The target is NADH dehydrogenase [ubiquinone] 1 alpha subcomplex subunit 2.

Target sequence: MASVARRFPQHLKELRIHLCQRSPASEGARDWVKTQYVDIKKANPRFPILIRECSGVQPKVYARYEFGQEASADMTGFTTKQVSETIQSLVAQQPK

Starting minibinder sequence: SPEKEVRKKVKEFLELLMEGFPDFSTIAKEVIKNFVKEMKKEYPDISLEFYYEVFVSYSPEYEKDLKELFKELSQ

A model of the two together, with the target as the first chain:
Amino acid sequence: MASVARRFPQHLKELRIHLCQRSPASEGARDWVKTQYVDIKKANPRFPILIRECSGVQPKVYARYEFGQEASADMTGFTTKQVSETIQSLVAQQPK
Amino acid sequence: SPEKEVRKKVKEFLELLMEGFPDFSTIAKEVIKNFVKEMKKEYPDISLEFYYEVFVSYSPEYEKDLKELFKELSQ
Repeated sequence: MASVARRFPQHLKELRIHLCQRSPASEGARDWVKTQYVDIKKANPRFPILIRECSGVQPKVYARYEFGQEASADMTGFTTKQVSETIQSLVAQQPK
Repeated sequence: SPEKEVRKKVKEFLELLMEGFPDFSTIAKEVIKNFVKEMKKEYPDISLEFYYEVFVSYSPEYEKDLKELFKELSQ
């Protein structure tokens, strides 16, 4: 099972993931999306997980929280496990 | 029936996919291929041709992309 929490807290409003469709730096992020996106959406059906593919971009995840607060994390060169841990960290994070 | 179950699951999958992906991008196609591979494990008697027909029925605007994608899966 993936280590990312299946039911997201209500203060987390959106995840957005930017990544490149072919670069080695985005391989872990691509694999995470390929294998985890559907299961997480099934567990959180009304929660937006936005996947944005752009050539040459370094992989990065953005979290939006209540009251417009945001956090992000670079995932350049991360393995799938590291990507999963990074996303779990953002999911668990309380906004400042 | 298995066919009816597969139609339902493909429809649900495409709805969830399009919520996060703006089109059938390269990564979206990889998500589709992974989904079909997992479905084949659960419904081993359902042919790839059946999956192709169901996908096209729910997303006819992407028929060209789907034809190419399912050719890749058949190899």

All structures, and all judgments of whether a substitution strengthens, weakens or preserves binding, are computed rather than measured.

## Position 25

The first mutant has threonine in place of Ser25, a binder loop residue that hydrogen-bonds to target Glu53. One would expect it to bind more tightly than the starting design, and it becomes the running best. Threonine keeps the hydrogen bond and also rests against Glu53, so its extra methyl group probably improves the fit.

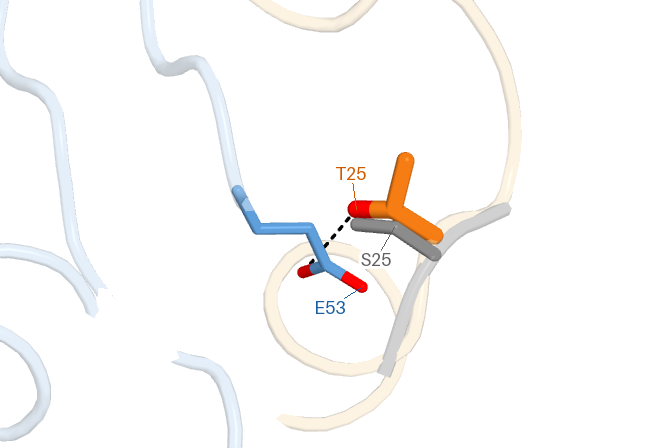
Threonine in place of Ser25 beside target Glu53, with the old side chain gray, the new one orange and the target residue blue. These views use one predicted model apiece and draw its polar contacts as dashes; the discussion ignores those that don't recur across predictions.

## Position 17

Arginine is put in place of Leu17, which lies in the binder's first helix and only grazes target Tyr37. Following this substitution, predicted binding is greatly reduced, and leucine stays. No reliable bound arrangement emerges. Leucine's marginal contact does not explain so large a loss, though it may support the binder's own fold.

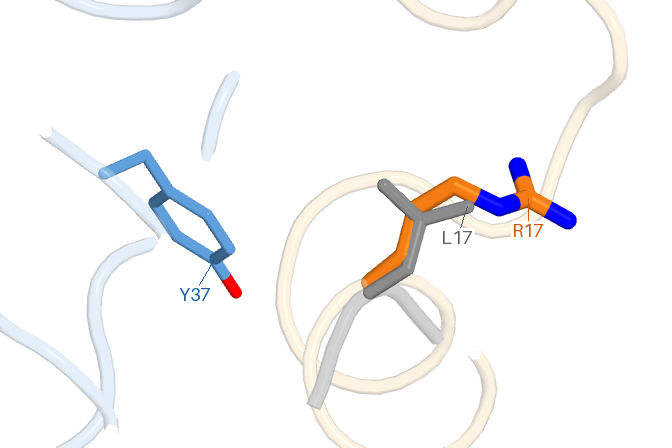
Arginine in place of Leu17, with target Tyr37.

## Position 16

This mutant has isoleucine in place of Leu16, a first-helix residue that lies against target Lys41 and Lys42 and hydrogen-bonds through its backbone to Tyr37. With isoleucine present, binding is predicted to be roughly maintained, and the running best is unchanged. Isoleucine preserves these interactions and adds packing against target Tyr37 and Val38, which suggests that more contact here brings little benefit.

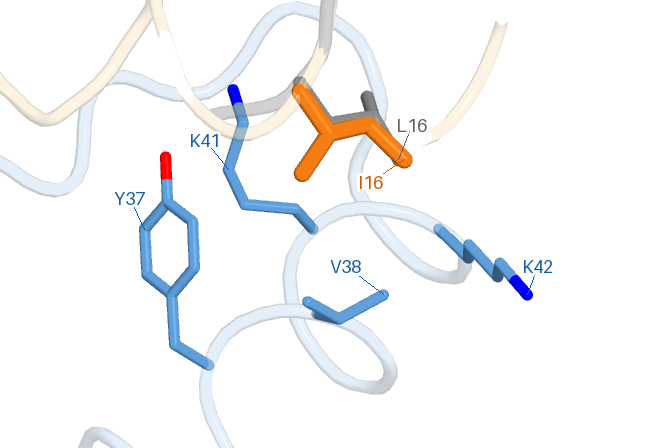
Isoleucine in place of Leu16, with target Tyr37, Val38, Lys41 and Lys42.

## Positions 13 and 21

Tryptophan in place of Phe13 is combined with isoleucine in place of Phe21. Phe13, in the first helix, touches target Val38, while Phe21, in the following loop, meets target Val33, Tyr37 and Ile51. Set against the running best, this mutant is a far weaker predicted binder and is discarded.

Trp13 still reaches Val38, but Ile21 retains only Ile51. Nearby contacts shift both ways: binder Leu16, Leu17 and Thr26 gain interactions, while Gly20, Thr25 and Ile27 lose some. Lost aromatic packing is a plausible cause, but this mutant cannot separate the substitutions.

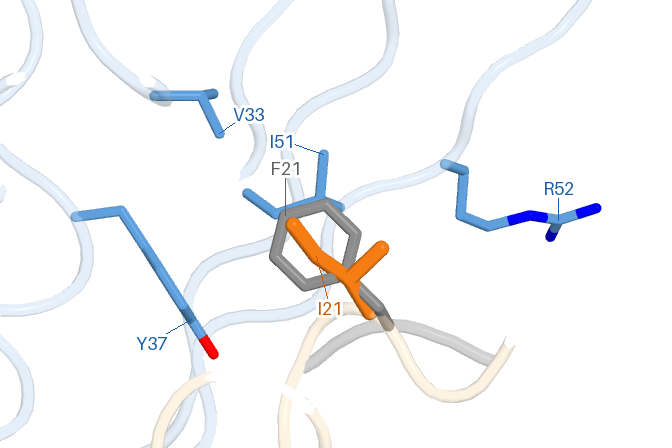
Isoleucine in place of Phe21, with target Val33, Tyr37, Ile51 and Arg52.

## Positions 18 and 74

The binder receives arginine in place of Met18 in its first helix and alanine in place of Ser74 in its fourth. Neither original residue consistently touches the target. Altered in this way, it is expected to bind less strongly, and neither substitution is kept. The new residues also lack lasting contact, although binder Thr26 gains a hydrogen bond to target Glu53 and Thr25 loses its packing there. These small shifts leave the result unexplained.

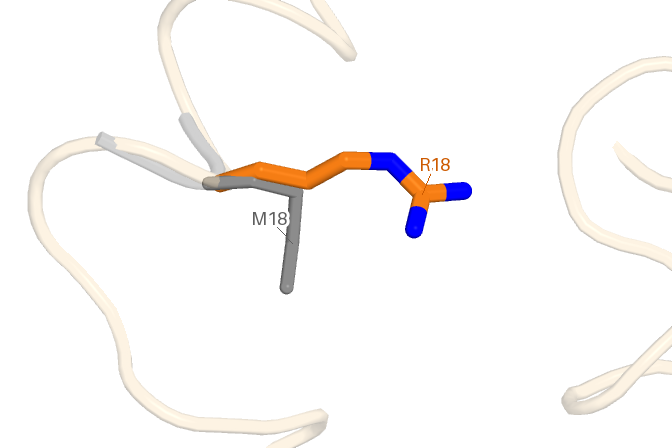
Arginine in place of Met18, with no target residue close enough to draw.

## Histidine at position 27

Histidine is tried in place of Ile27, in the binder's second helix. The isoleucine nestles among target Leu19, Gln21, Arg30, Val33 and Glu53, and its backbone hydrogen-bonds to Glu53. One would expect this mutant to bind far more weakly than the running best, so isoleucine remains. The complex cannot be modelled with confidence. A rigid, polar ring probably fits poorly in this partly hydrophobic site.

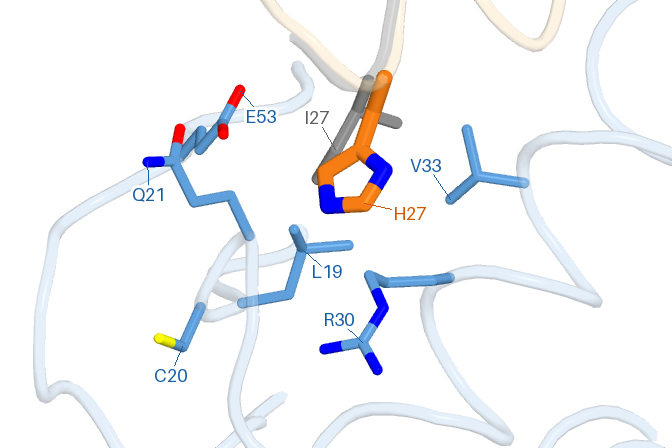
Histidine in place of Ile27, with target Leu19, Gln21, Arg30, Val33 and Glu53.

## Threonine at position 27

The same site now receives threonine in place of Ile27. Following this substitution, computed binding is essentially unaltered, and the running best stands. Threonine's packing is limited to target Leu19 and Val33, but it keeps the backbone bond to Glu53 and adds another through its hydroxyl, while binder Thr25 loses its hold on Glu53. The new bond and an isoleucine-like branch at the beta carbon may offset the losses.

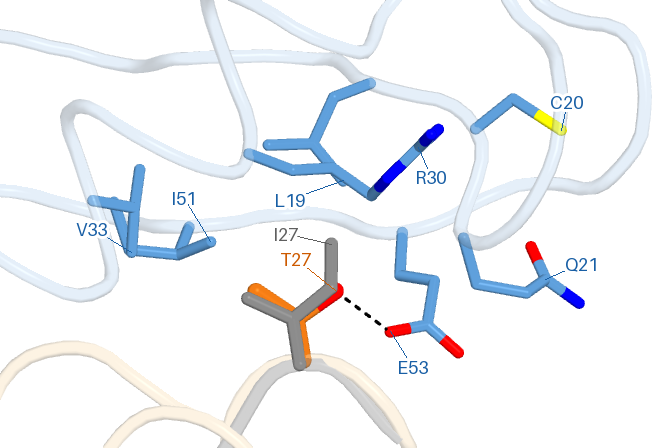
Threonine in place of Ile27, with target Leu19, Gln21, Arg30, Val33 and Glu53.

## Position 21

Isoleucine in place of Phe21 is next tested alone, removing the ring that meets target Val33, Tyr37 and Ile51. With this substitution applied, predicted binding is reduced, and phenylalanine is retained. Ile21 again reaches only Ile51. Among other shifts, binder Gly20 loses its bond to target Arg52, and binder Ile27 separates from target Leu19. The ring probably both covers this hydrophobic patch and positions its neighbours. The loss is milder than in the double mutant, suggesting that Trp13 adds a penalty there.

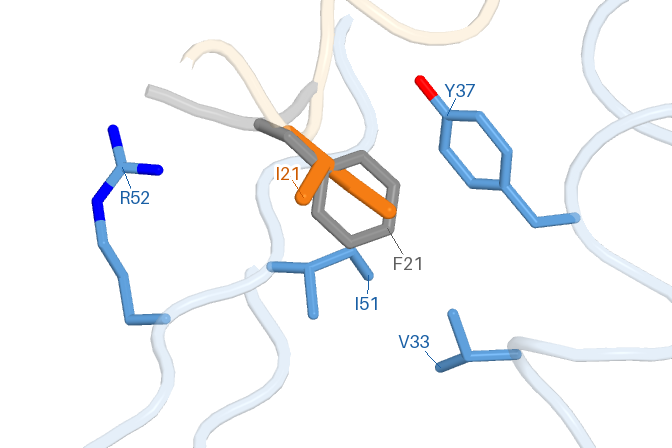
Isoleucine in place of Phe21, with target Val33, Tyr37, Ile51 and Arg52.

## Position 38

This mutant carries arginine in place of Glu38, a second-helix residue with no persistent target contact. Set against the running best, it is a stronger predicted binder, and Arg38 is carried forward alongside Thr25. The arginine forms a salt bridge with target Asp39. Reversing the charge probably turns an unhelpful pairing of acids into an attraction that extends the interface.

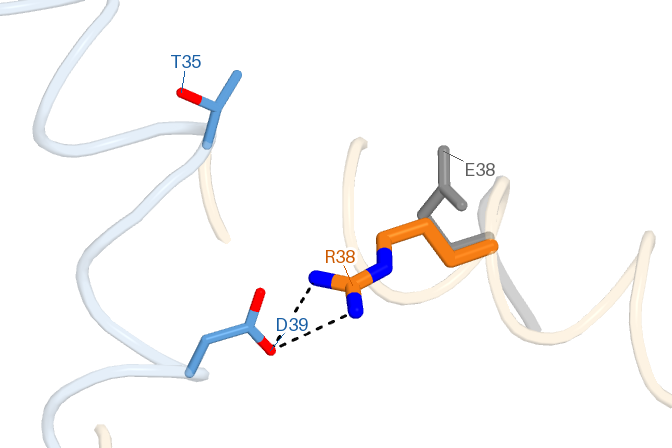
Arginine in place of Glu38, with target Thr35 and Asp39.

## Position 20

Tryptophan is put in place of Gly20, which ends the first helix and forms backbone hydrogen bonds with target Tyr37, Arg52 and the main chain of Ile51. With this change, the design is expected to bind far less strongly, and glycine stays. No dependable model of the complex results. Main-chain bonding requires a close approach, which likely leaves no room for a bulky side chain.

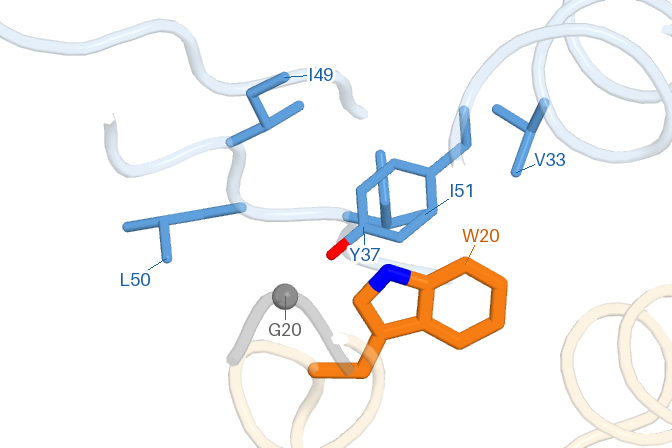
Tryptophan in place of Gly20, with target Val33, Tyr37, Ile49, Leu50 and Ile51.

## Position 22

The binder loop receives aspartate in place of Pro22, which only brushes target Ile51 and Arg52. One would expect this mutant to bind about as tightly as the running best, and it is not adopted. Aspartate makes only glancing contact with Arg52, perhaps because it is too short to form a salt bridge from here.

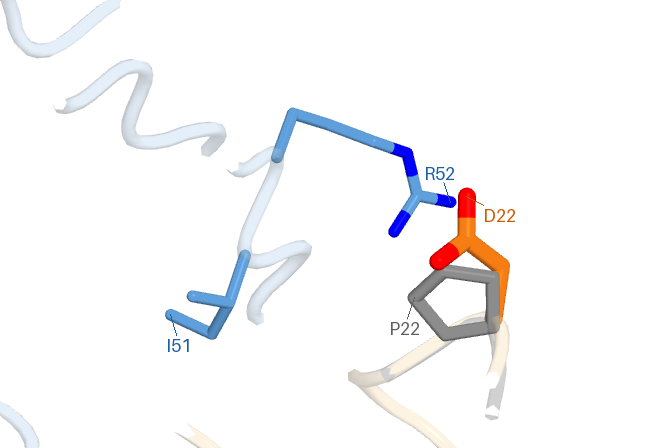
Aspartate in place of Pro22, with target Ile51 and Arg52.

## Position 19

Valine is introduced in place of Glu19, a first-helix residue that lies along target Lys41 and forms a salt bridge with it. Following this substitution, modelled binding falls sharply, so glutamate is kept. Valine scarcely reaches target Tyr37, Lys41 and Leu50. The likely cause is that a short, uncharged side chain supplies neither the packing nor the polar partner for the lysine.

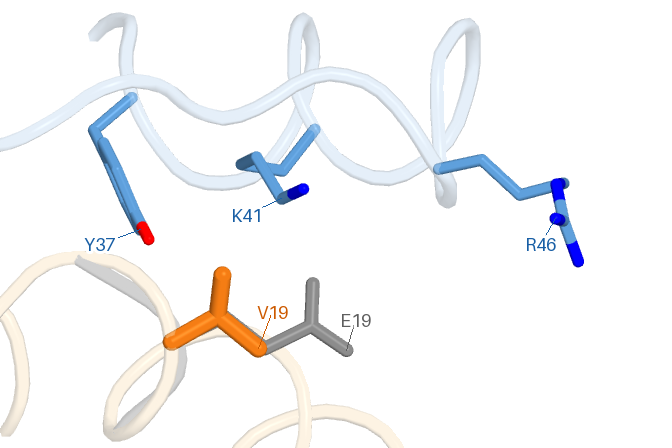
Valine in place of Glu19, with target Tyr37, Lys41 and Arg46.

## Positions 17 and 25

Asparagine in place of Leu17 accompanies tyrosine in place of Thr25. The leucine skims target Tyr37, and the threonine hydrogen-bonds to target Glu53. With both applied, binding is predicted to be greatly reduced, and both are dropped. The binder cannot be placed reliably on the target. As with arginine, a polar residue at position 17 may disturb the fold, but tyrosine could equally crowd Glu53.

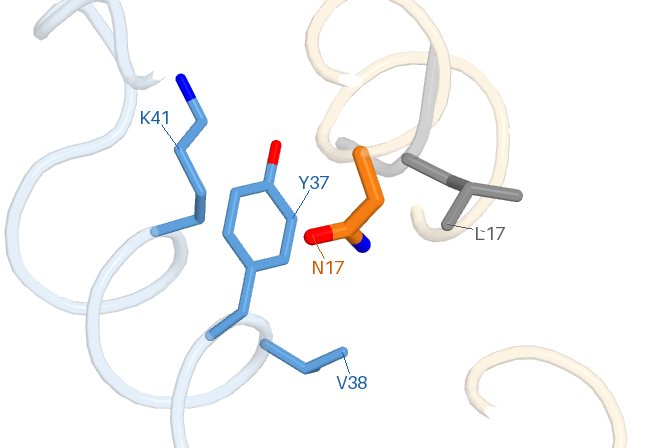
Asparagine in place of Leu17, with target Tyr37, Val38 and Lys41.

## Positions 22 and 34

This mutant has glutamate in place of Pro22 and histidine in place of Asn34. The proline lightly touches target Ile51 and Arg52, while the second-helix asparagine rests on target Lys34 and hydrogen-bonds to its backbone. Set against the running best, the mutant is a stronger predicted binder, and both substitutions are carried forward.

Glu22 lies against Arg52 and forms a salt bridge, plausibly because it reaches further than aspartate. His34 gives up the hydrogen bond but contacts both Lys34 and Thr35 of the target. Either substitution, or both, could account for the gain.

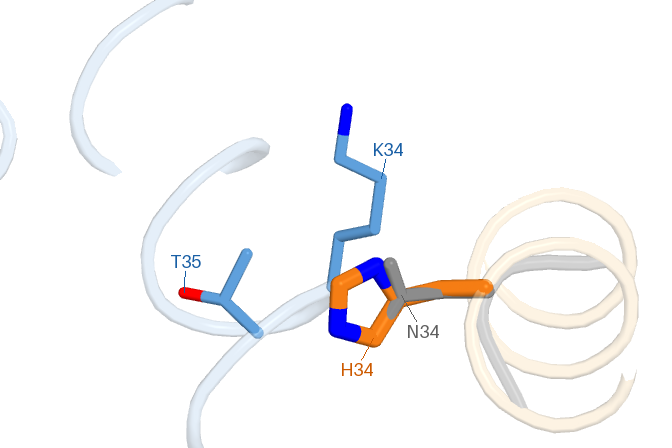
Histidine in place of Asn34, with target Lys34 and Thr35.

## Leucine at position 27

Leucine is put in place of Ile27, which contacts target Leu19, Gln21, Arg30, Val33 and Glu53. So modified, the design is expected to bind less strongly, and isoleucine remains. Leucine keeps all these partners except Gln21. Binder Thr25 gains packing against Glu53, but Thr26 loses its hydrogen bonds to that residue. Together with the tolerance of threonine, this suggests that beta branching helps seat the start of the second helix.

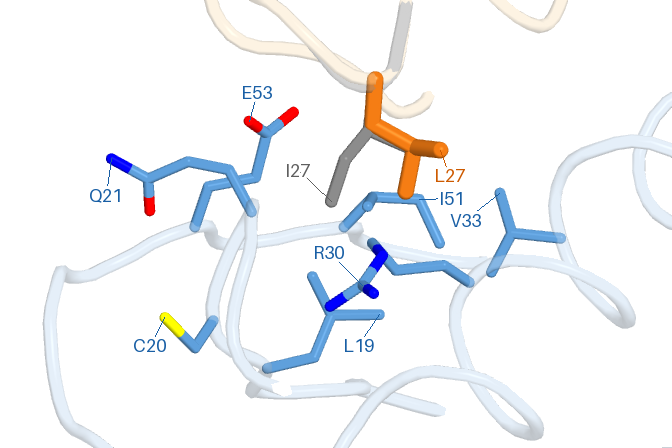
Leucine in place of Ile27, with target Leu19, Gln21, Arg30, Val33 and Glu53.

## Positions 19 and 27

Histidine in place of Glu19, the salt-bridge partner of target Lys41, is paired with leucine in place of Ile27 at the site just described. One would expect this mutant to bind more weakly than the running best, and it is set aside. His19 exchanges the salt bridge for a hydrogen bond and touches target Lys41 and Pro48, while binder Leu16 reaches target Pro45. Around Leu27, the previous changes recur. Since leucine alone lowers predicted binding, histidine's contribution is uncertain.

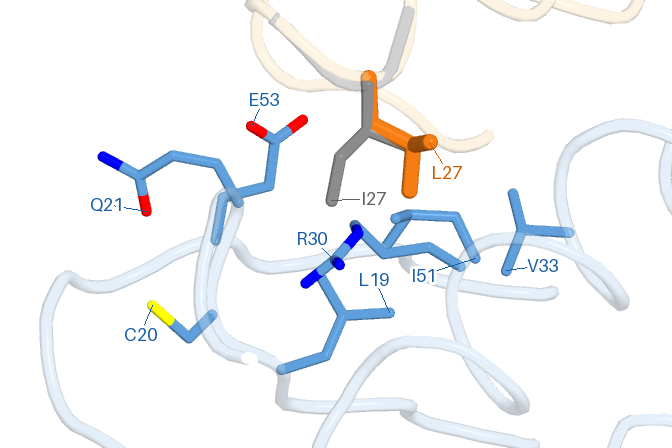
Leucine in place of Ile27, with target Leu19, Gln21, Arg30, Val33 and Glu53.

## What the predictions favor

The best design overall contains Glu22, Thr25, His34 and Arg38. Its interface is confidently modelled, and its predicted binding is far stronger than that of the starting design.

Final sequence: SPEKEVRKKVKEFLELLMEGFEDFTTIAKEVIKHFVKRMKKEYPDISLEFYYEVFVSYSPEYEKDLKELFKELSQ

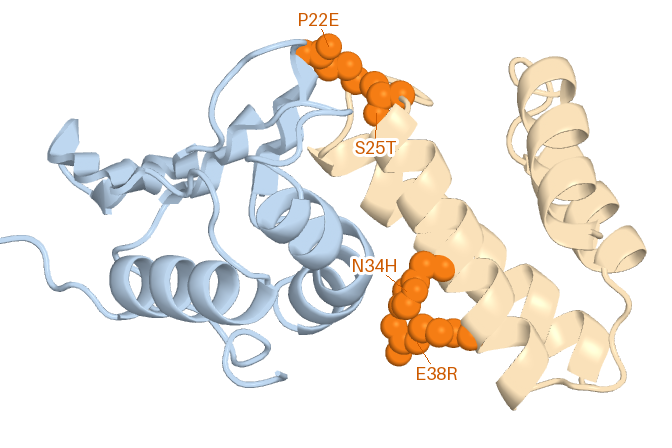
The final complex, with the target pale blue, the binder pale orange and the substituted side chains as orange spheres.

The predictions favor a closely fitted centre: glycine at binder position 20 for backbone bonding, phenylalanine at 21 across target Val33, Tyr37 and Ile51, and a beta-branched residue at 27. Binder Phe13, Leu16 and Val31 supply further hydrophobic contact, while Thr25 and Thr26 hydrogen-bond to target Glu53.

Around this centre, they favor long side chains of complementary charge, pairing binder Glu19 with target Lys41 and binder Arg38 with target Asp39. Binder Glu22, facing target Arg52, is supported only in combination with His34. The predictions argue against bulk at binder position 20, losing the ring at 21, valine at 19, histidine or leucine at 27, and probably polar residues at 17, even though that position hardly meets the target.